Fitting a nanobody to a helical face of a PE family protein

A helical surface that mixes hydrocarbon with charge poses an awkward chemical problem. Leucine, valine and phenylalanine lie beside arginines and amides, and glycines leave stretches of backbone exposed. A binder has to cover the greasy parts without stranding polar groups away from water. Our target, a PE family protein from Umezawaea, presents such a surface, and our binder is a nanobody of 114 residues.

Target sequence: MSIDNADPVAVLRTAVQVASAPLFRLNDQPSRRPSPVVGEAVNRALGAFVATARPVQAQLAALISADPLGPVATAVNHVRLAFGHFGTDEDRLDAACAELDAARKALDGQEAEDLPNLHPPIRG

Starting nanobody: QVQLQESGGGLVQAGGSLRLSCAASGSISGSPYVGWYRQAPGKQREFVAISLLGSPFYAGSVKGRFTISRDNAKNTVYLQMNSLEPEDTAVYYCNVYRGGRFYWGQGTQVTVSA

This is the structural model for those sequences.
Amino acid sequence: MSIDNADPVAVLRTAVQVASAPLFRLNDQPSRRPSPVVGEAVNRALGAFVATARPVQAQLAALISADPLGPVATAVNHVRLAFGHFGTDEDRLDAACAELDAARKALDGQEAEDLPNLHPPIRG
Amino acid sequence: QVQLQESGGGLVQAGGSLRLSCAASGSISGSPYVGWYRQAPGKQREFVAISLLGSPFYAGSVKGRFTISRDNAKNTVYLQMNSLEPEDTAVYYCNVYRGGRFYWGQGTQVTVSA
Repeated sequence: MSIDNADPVAVLRTAVQVASAPLFRLNDQPSRRPSPVVGEAVNRALGAFVATARPVQAQLAALISADPLGPVATAVNHVRLAFGHFGTDEDRLDAACAELDAARKALDGQEAEDLPNLHPPIRG
Repeated sequence: QVQLQESGGGLVQAGGSLRLSCAASGSISGSPYVGWYRQAPGKQREFVAISLLGSPFYAGSVKGRFTISRDNAKNTVYLQMNSLEPEDTAVYYCNVYRGGRFYWGQGTQVTVSA
């Protein structure tokens, strides 16, 4: 995985994307996925988010502290909601997809013109 | 593989303080996600405080009164609860993400009397 090392918000956006893309694809196939695959995918998505975001962890923490109601804080709060659910594996997948999409939307407001229209698997 | 044990709950008068501890049977050093949840009788379990990548997040009802922290050398997560209110009465659970998995404790009862 390649990470932009100059902009912590861009890195956060990438971290949300790498966590969410496999889950969105899995969520599009509800009748053909065994439960252990779903649970493992949700658990791995947090790991992917962390691996991507950790190099800028201090910069993100500073941004959150400086503006706790801002888009970075809002997005990271959605990430913690994505992975804080304790229901069935399907409940966890639903929560992860909804909250990671909300995290992306919070960051899109930060840089509204920086993404081309790529038709991602968005649910809302 | 990881066992979590909460402690520090009990009965306290409104306005009082408690410090909850969550001791892990293994290392939590480097864990990107530690948190506290609570469940009052007849309600769903709800978020209280979570540290994600070292940044703390709090439910609106506890912000300013509760503080999450941890001591990696002791493999323990803490919740300092100040200015307690009867509405804080619940079983409090900790959770930790480690090794690609989430682990939960069995809970500790906090009861705040008027």

All structures and outcomes here come from computer predictions assessed at the interface, not from measurements. Numbering runs sequentially along each chain and follows no antibody scheme. Target residues are always labelled as such, and the rest belong to the binder. Each variant is made from, and compared with, the best design so far, called the parent.

At the start, G30 in CDR1 makes a backbone hydrogen bond with target R54, P32 touches target V50, and Y33 lies against target L46 and F83. In CDR2, I50, L52 and F57 gather around target R80, while L53 reaches target F49, V50 and Q57. In CDR3, Y97 and F102 share target L46. The framework also takes part: Y37 hydrogen bonds to the backbone of target G84, F47 meets target R80, and R45 and W104 contact target F86.

With L53R/F57N/G100P, computed binding goes down sharply. The CDR2 substitutions put polar groups where hydrophobic side chains meet target F49, V50 and V76, and proline restricts CDR3 near target N43. The model cannot place this variant with confidence, so there are no new contacts to read, and any of the substitutions could be responsible.

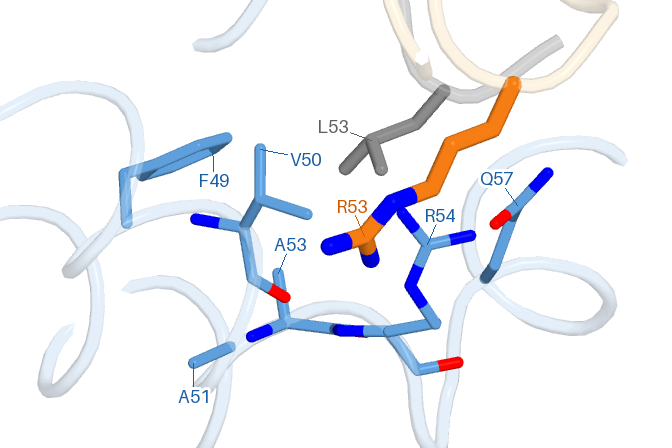
L53R laid onto the parent's pose near target F49, V50 and Q57, with the old side chain gray, the new one orange and target residues blue. Throughout, dashed lines are the polar contacts of just the one model drawn; some don't hold up in repeat predictions, and the text doesn't count them.

Y33S makes predicted binding far weaker. Serine keeps a hydroxyl but gives up the ring that rests on target L46 and F83, and no reliable pose remains. Since this substitution comes alone, we can infer that the ring's bulk matters here.

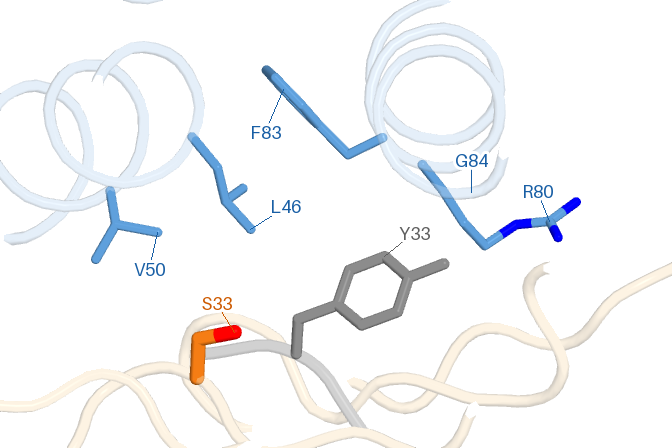
Y33S beside target L46, F83 and G84.

For L53D/F57P, the predicted effect is strongly negative. Aspartate brings a charge to the leucine's place by target F49 and V50, while proline removes the ring lying across target V76, N77 and R80. Either might unsettle CDR2, but the modelled complex is too uncertain to tell.

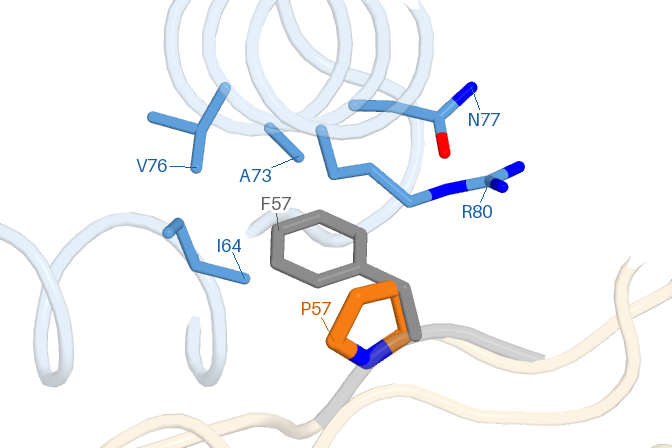
F57P overlaid on the parent's pose, with target V76, N77 and R80.

I50K/Y97F is much less likely to bind, by the model. Lysine would set a positive charge near target R80. Phenylalanine lacks the hydroxyl of Y97, a residue that hydrogen bonds to the backbone of target N43 and G47. Repulsion and lost hydrogen bonding are both plausible causes, with no trustworthy pose to separate them.

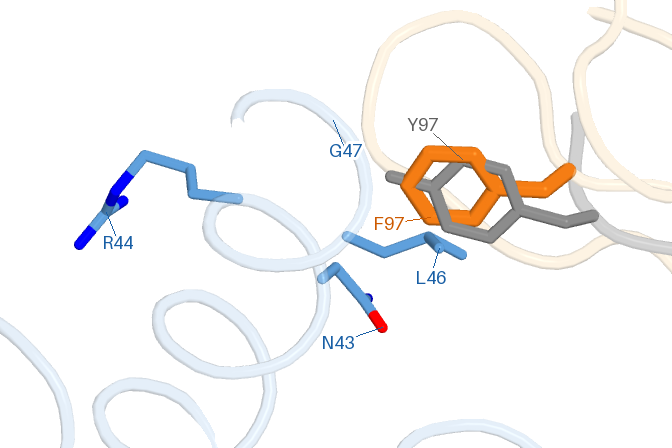
Y97F with target N43, L46 and G47.

G30Q/L53Y/G100T sends computed binding far down. Flexible glycines near target R54 and N43 acquire side chains, and a larger ring replaces the leucine beside target Q57. Crowding or loop strain may be involved, though the variant's placement is unresolved.

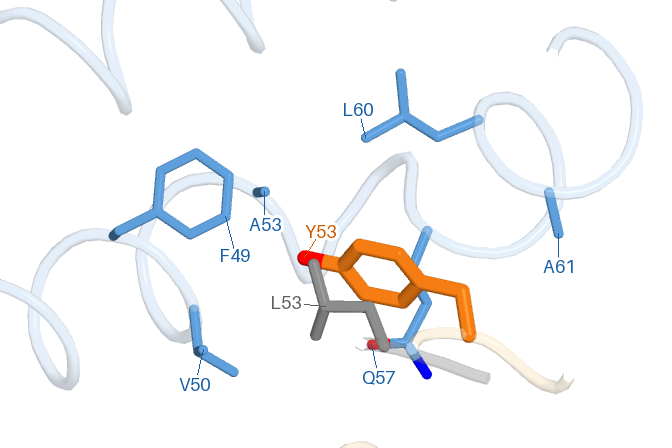
L53Y among target F49, V50, A53 and Q57.

With Y33F/F57T, predicted binding is far stronger, and this variant becomes the parent. F33 keeps the contacts with target L46 and F83, so the tyrosine hydroxyl appears dispensable. T57 leaves target V76, stays against target R80 and hydrogen bonds to target N77. The whole pose also shifts: S55 gains a backbone hydrogen bond with target R80, F47 moves from target R80 to target L81, and R45 loses target F86. Neither substitution can take the credit alone.

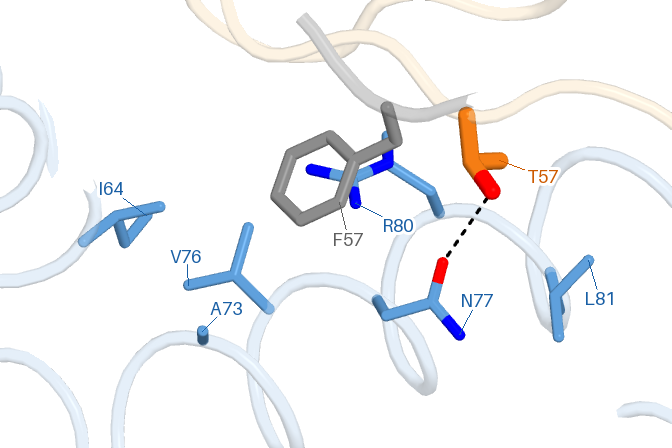
F57T near target V76, N77, R80 and L81.

P32R/Y97W has a negative predicted effect. R32 still touches target V50, as the proline does. W97 keeps target L46 but loses the packing on target N43 and the hydrogen bonds to the backbone of target N43 and G47. That loss is the likelier explanation, suggesting that a bigger ring cannot replace tyrosine's polar contacts.

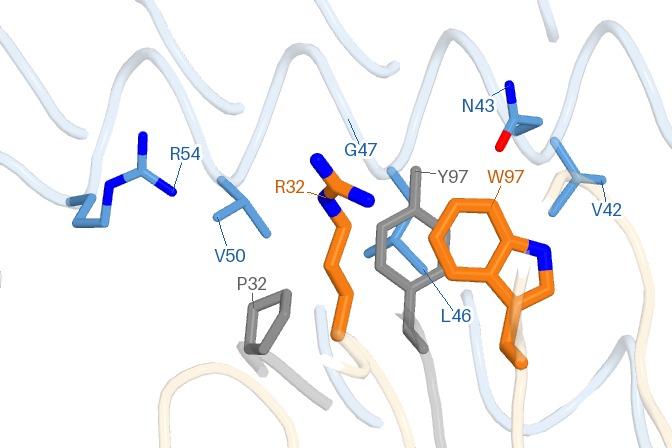
Y97W and P32R with target N43, L46, G47 and V50.

S51E/L53F leaves computed binding about level, and the parent stays. S51 only grazes target R80, and glutamate finds no lasting partner despite its opposite charge. F53 adds packing against target F49 and A53 but loses the backbone hydrogen bond with target Q57, so gain and loss may cancel.

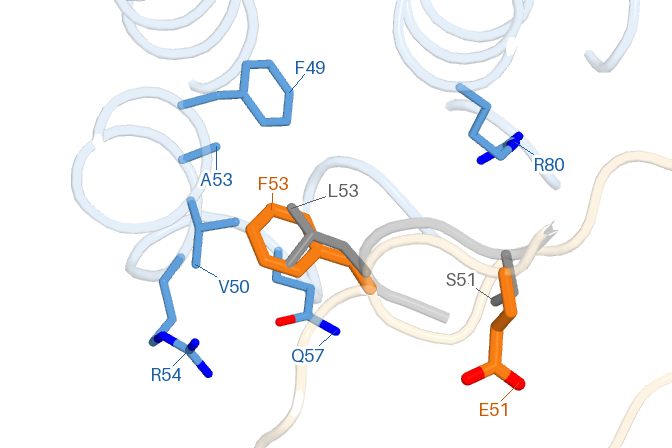
L53F and S51E with target F49, A53, Q57 and R80.

Predicted binding is much weaker for L52A/L53I. In the parent, L52 reaches target F49, V79 and R80, a span that alanine is probably too short to cover. Isoleucine at 53 branches close to the backbone that bonds with target Q57. The model offers no dependable arrangement in which to check either idea.

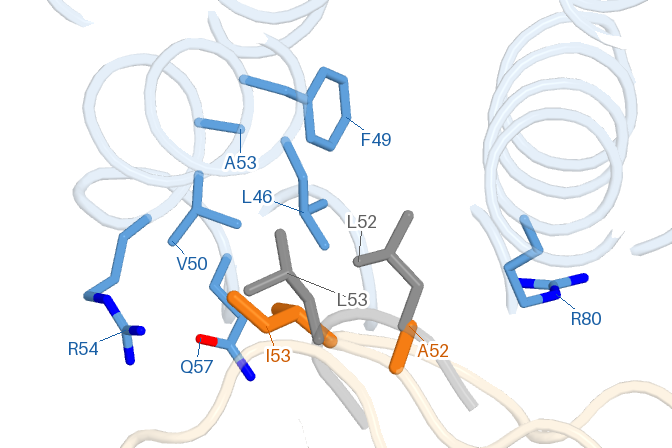
L53I and L52A placed on the parent's pose, near target F49, Q57 and R80.

I50V/L52E/L53Y lowers computed binding greatly. Valine shortens a side chain touching target R80, glutamate puts a charge where leucine meets target F49 and V79, and tyrosine adds bulk by target Q57. No convincing pose emerges. The nearby target arginine does not appear to rescue the acid, though the substitutions cannot be judged separately.

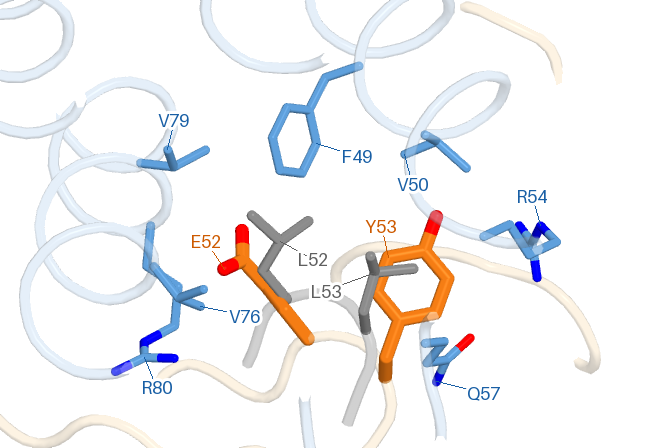
L52E and L53Y superimposed on the parent's pose, with target F49, Q57, V79 and R80.

The predicted effect of S55R/F102L is large and negative. R55 in CDR2 lies against target I64 and R80, keeping the backbone hydrogen bond to that arginine but losing serine's side-chain bond. L102 retains target L46 and gains a backbone hydrogen bond with target N43, while Y97 loses its packing there. Framework Q44 also bonds to target R92. New contacts, then, need not add up to a better prediction.

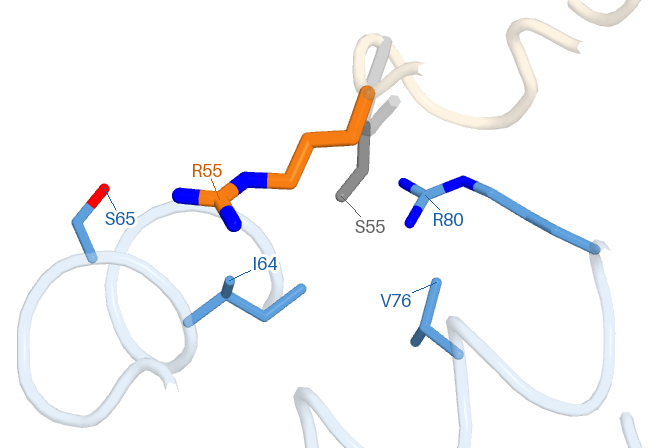
S55R beside target I64, V76 and R80.

F102L alone makes the nanobody far less likely to bind, by the model. Leucine still touches target L46, but elsewhere Y37 loses its hydrogen bond to the backbone of target G84. The broad ring may help seat the binder, although the local contacts do not explain so large a drop. This substitution could be enough to account for the preceding result, which leaves the effect of S55R open.

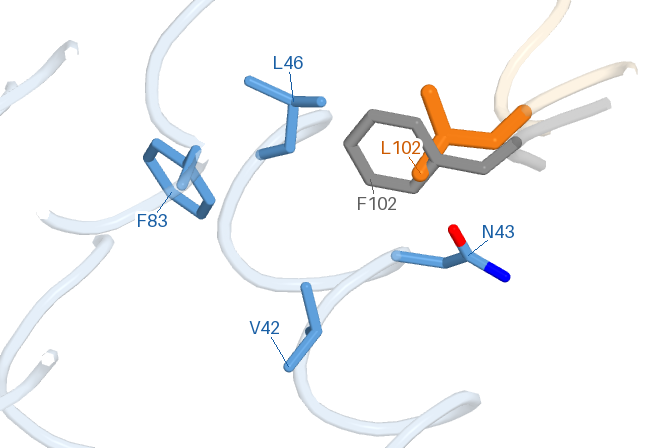
F102L with target N43, L46 and F83.

With L52Y/L53G/Y97W, computed binding falls steeply. Position 52 grows beside target F49 and V79, position 53 loses its side chain by target Q57, and position 97 loses its hydroxyl near target N43. Both CDR2 and CDR3 are reshaped, and the model finds no secure fit.

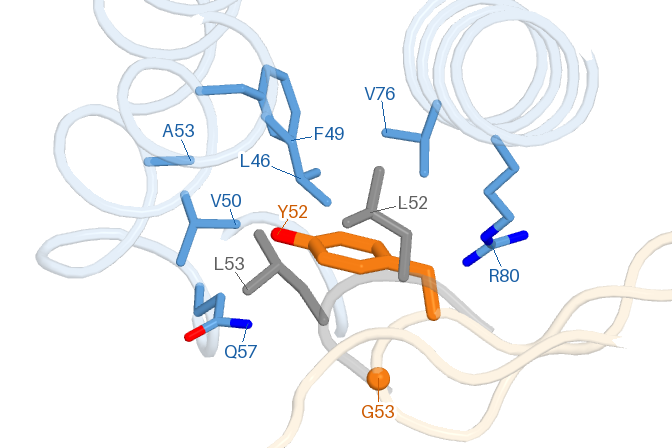
L52Y and L53G near target F49, V50, Q57 and R80.

S55I raises computed binding and is carried forward in the new parent. Isoleucine gives up serine's hydrogen bonds with target R80 and settles against target A61 and I64. Covering this nonpolar patch seems worth more than those bonds, perhaps because water can also satisfy the arginine. Elsewhere, F33 gains target G84, L53 gains target A53 and R45 regains target F86, while T57 loses its hydrogen bond to target N77.

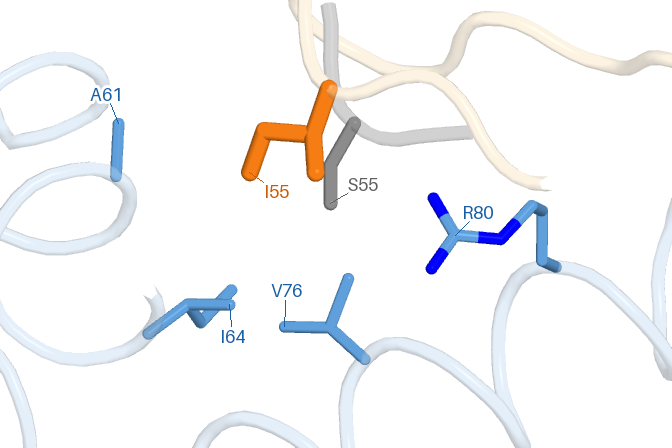
S55I with target A61, I64 and R80.

Y97M leaves predicted binding far weaker. Methionine holds on to target L46 but neither packs against target N43 and G47 nor bonds to their backbone. In CDR2, I55 picks up target R80 and L53 loses target R54. This isolated substitution is the clearest sign that a merely hydrophobic side chain is insufficient at 97.

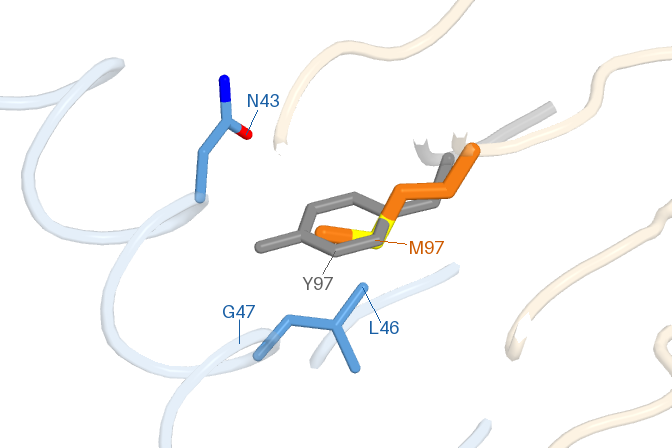
Y97M beside target N43, L46 and G47.

For F33L/L53Y, the model makes binding much less likely. Leucine removes the flat ring covering target L46, F83 and G84, and the complex is no longer confidently predicted. This agrees with a need for an aromatic residue at 33, but L53Y also appears in earlier variants that fare badly and may share the blame.

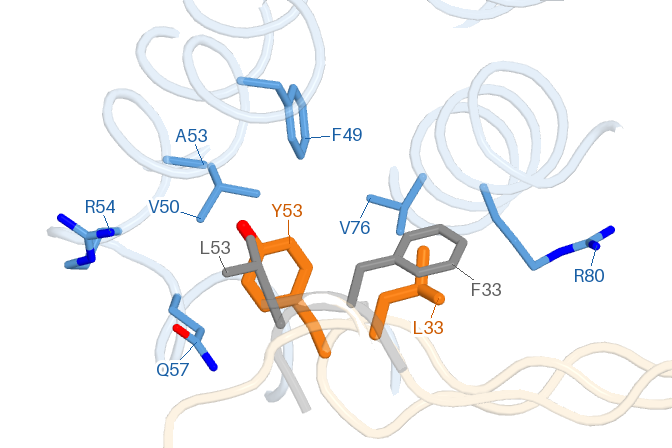
L53Y and F33L with target F49, V50, R54 and Q57.

L52I/Y97R has a strongly negative predicted effect. Isoleucine changes the shape presented to target V79 and R80, while arginine replaces the ring by target L46 and G47 with a flexible, charged chain. The pose is uncertain, but the methionine result makes the loss of Y97 a reasonable suspect.

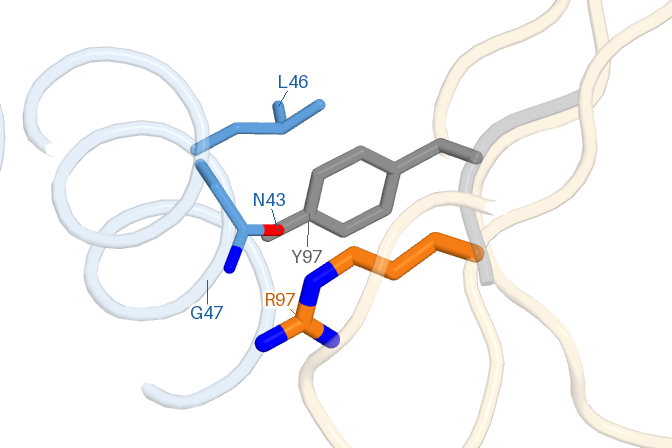
Y97R near target N43, L46 and G47.

Computed binding drops a long way with G30W/Y97V. Tryptophan adds great bulk where glycine's backbone bonds with target R54, and valine has neither the reach nor the hydroxyl that Y97 brings to target N43 and G47. Both could hurt, and no credible pose is available to distinguish them.

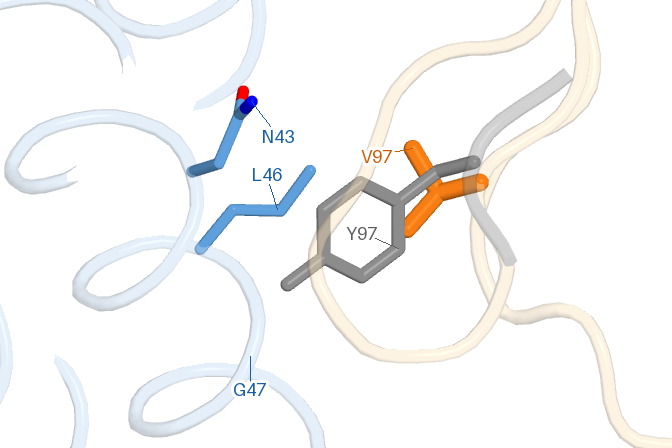
Y97V with target N43, L46 and G47.

T57F/G100F/R101I makes predicted binding stronger, and the substitutions are kept. The restored F57 trades threonine's hydrogen bond with target R80 for packing across target V76, N77 and R80. In CDR3, where glycine only brushes target N43, F100 makes a backbone hydrogen bond to it and lies against target R44 and G47. I101, like the arginine it replaces, hardly meets the target. F47 also regains target R80, and F102 adds target N43. Broader aromatic coverage is a plausible reason for the gain, but no substitution is isolated.

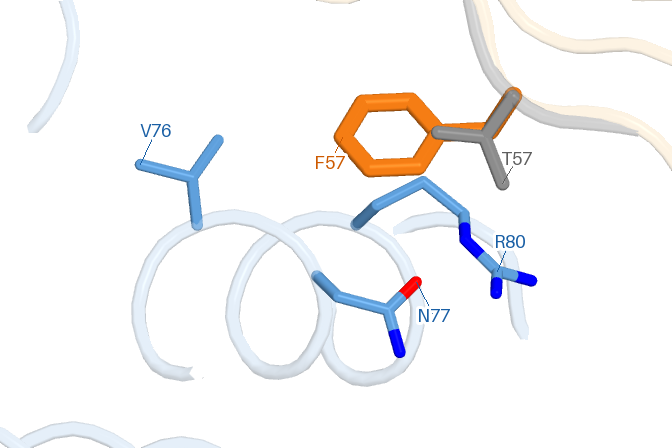
T57F beside target V76, N77 and R80.

This last variant is the best design overall, with a confidently modelled interface and far stronger predicted binding than the start. Because position 57 returns to phenylalanine, its net substitutions are Y33F/S55I/G100F/R101I.

Final nanobody: QVQLQESGGGLVQAGGSLRLSCAASGSISGSPFVGWYRQAPGKQREFVAISLLGIPFYAGSVKGRFTISRDNAKNTVYLQMNSLEPEDTAVYYCNVYRGFIFYWGQGTQVTVSA

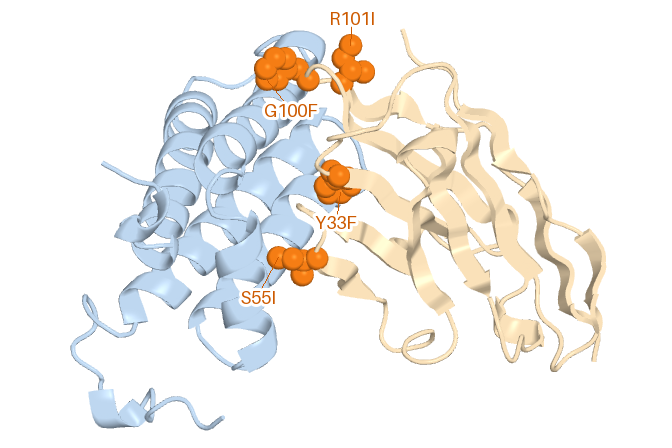
The whole final complex, with the target pale blue, the binder pale orange and side chains that differ from the start as orange spheres.

Against this target, the predictions favor aromatic side chains around target L46: phenylalanine at 33, tyrosine at 97 to reach the backbone of target N43 and G47, and phenylalanine at 102. They also favor a hydrophobic isoleucine at 55, facing target A61 and I64. Single substitutions show that each of these positions matters. Phenylalanine at 100 and isoleucine at 101 are supported only in combination, and both phenylalanine and threonine at 57 appear in improved variants.

The favored designs keep I50 and L52 against target R80 and L53 by target Q57, where phenylalanine also seems tolerated. They retain G30 by target R54 and the unvaried framework residues Y37 and W104 by target G84 and F86. The predictions argue most clearly against replacing the rings at 33, 97 and 102 with nonaromatic side chains. With less certainty, since those changes come in groups, they also discourage putting charge at 50, 52 or 53, or cutting back the CDR2 leucines.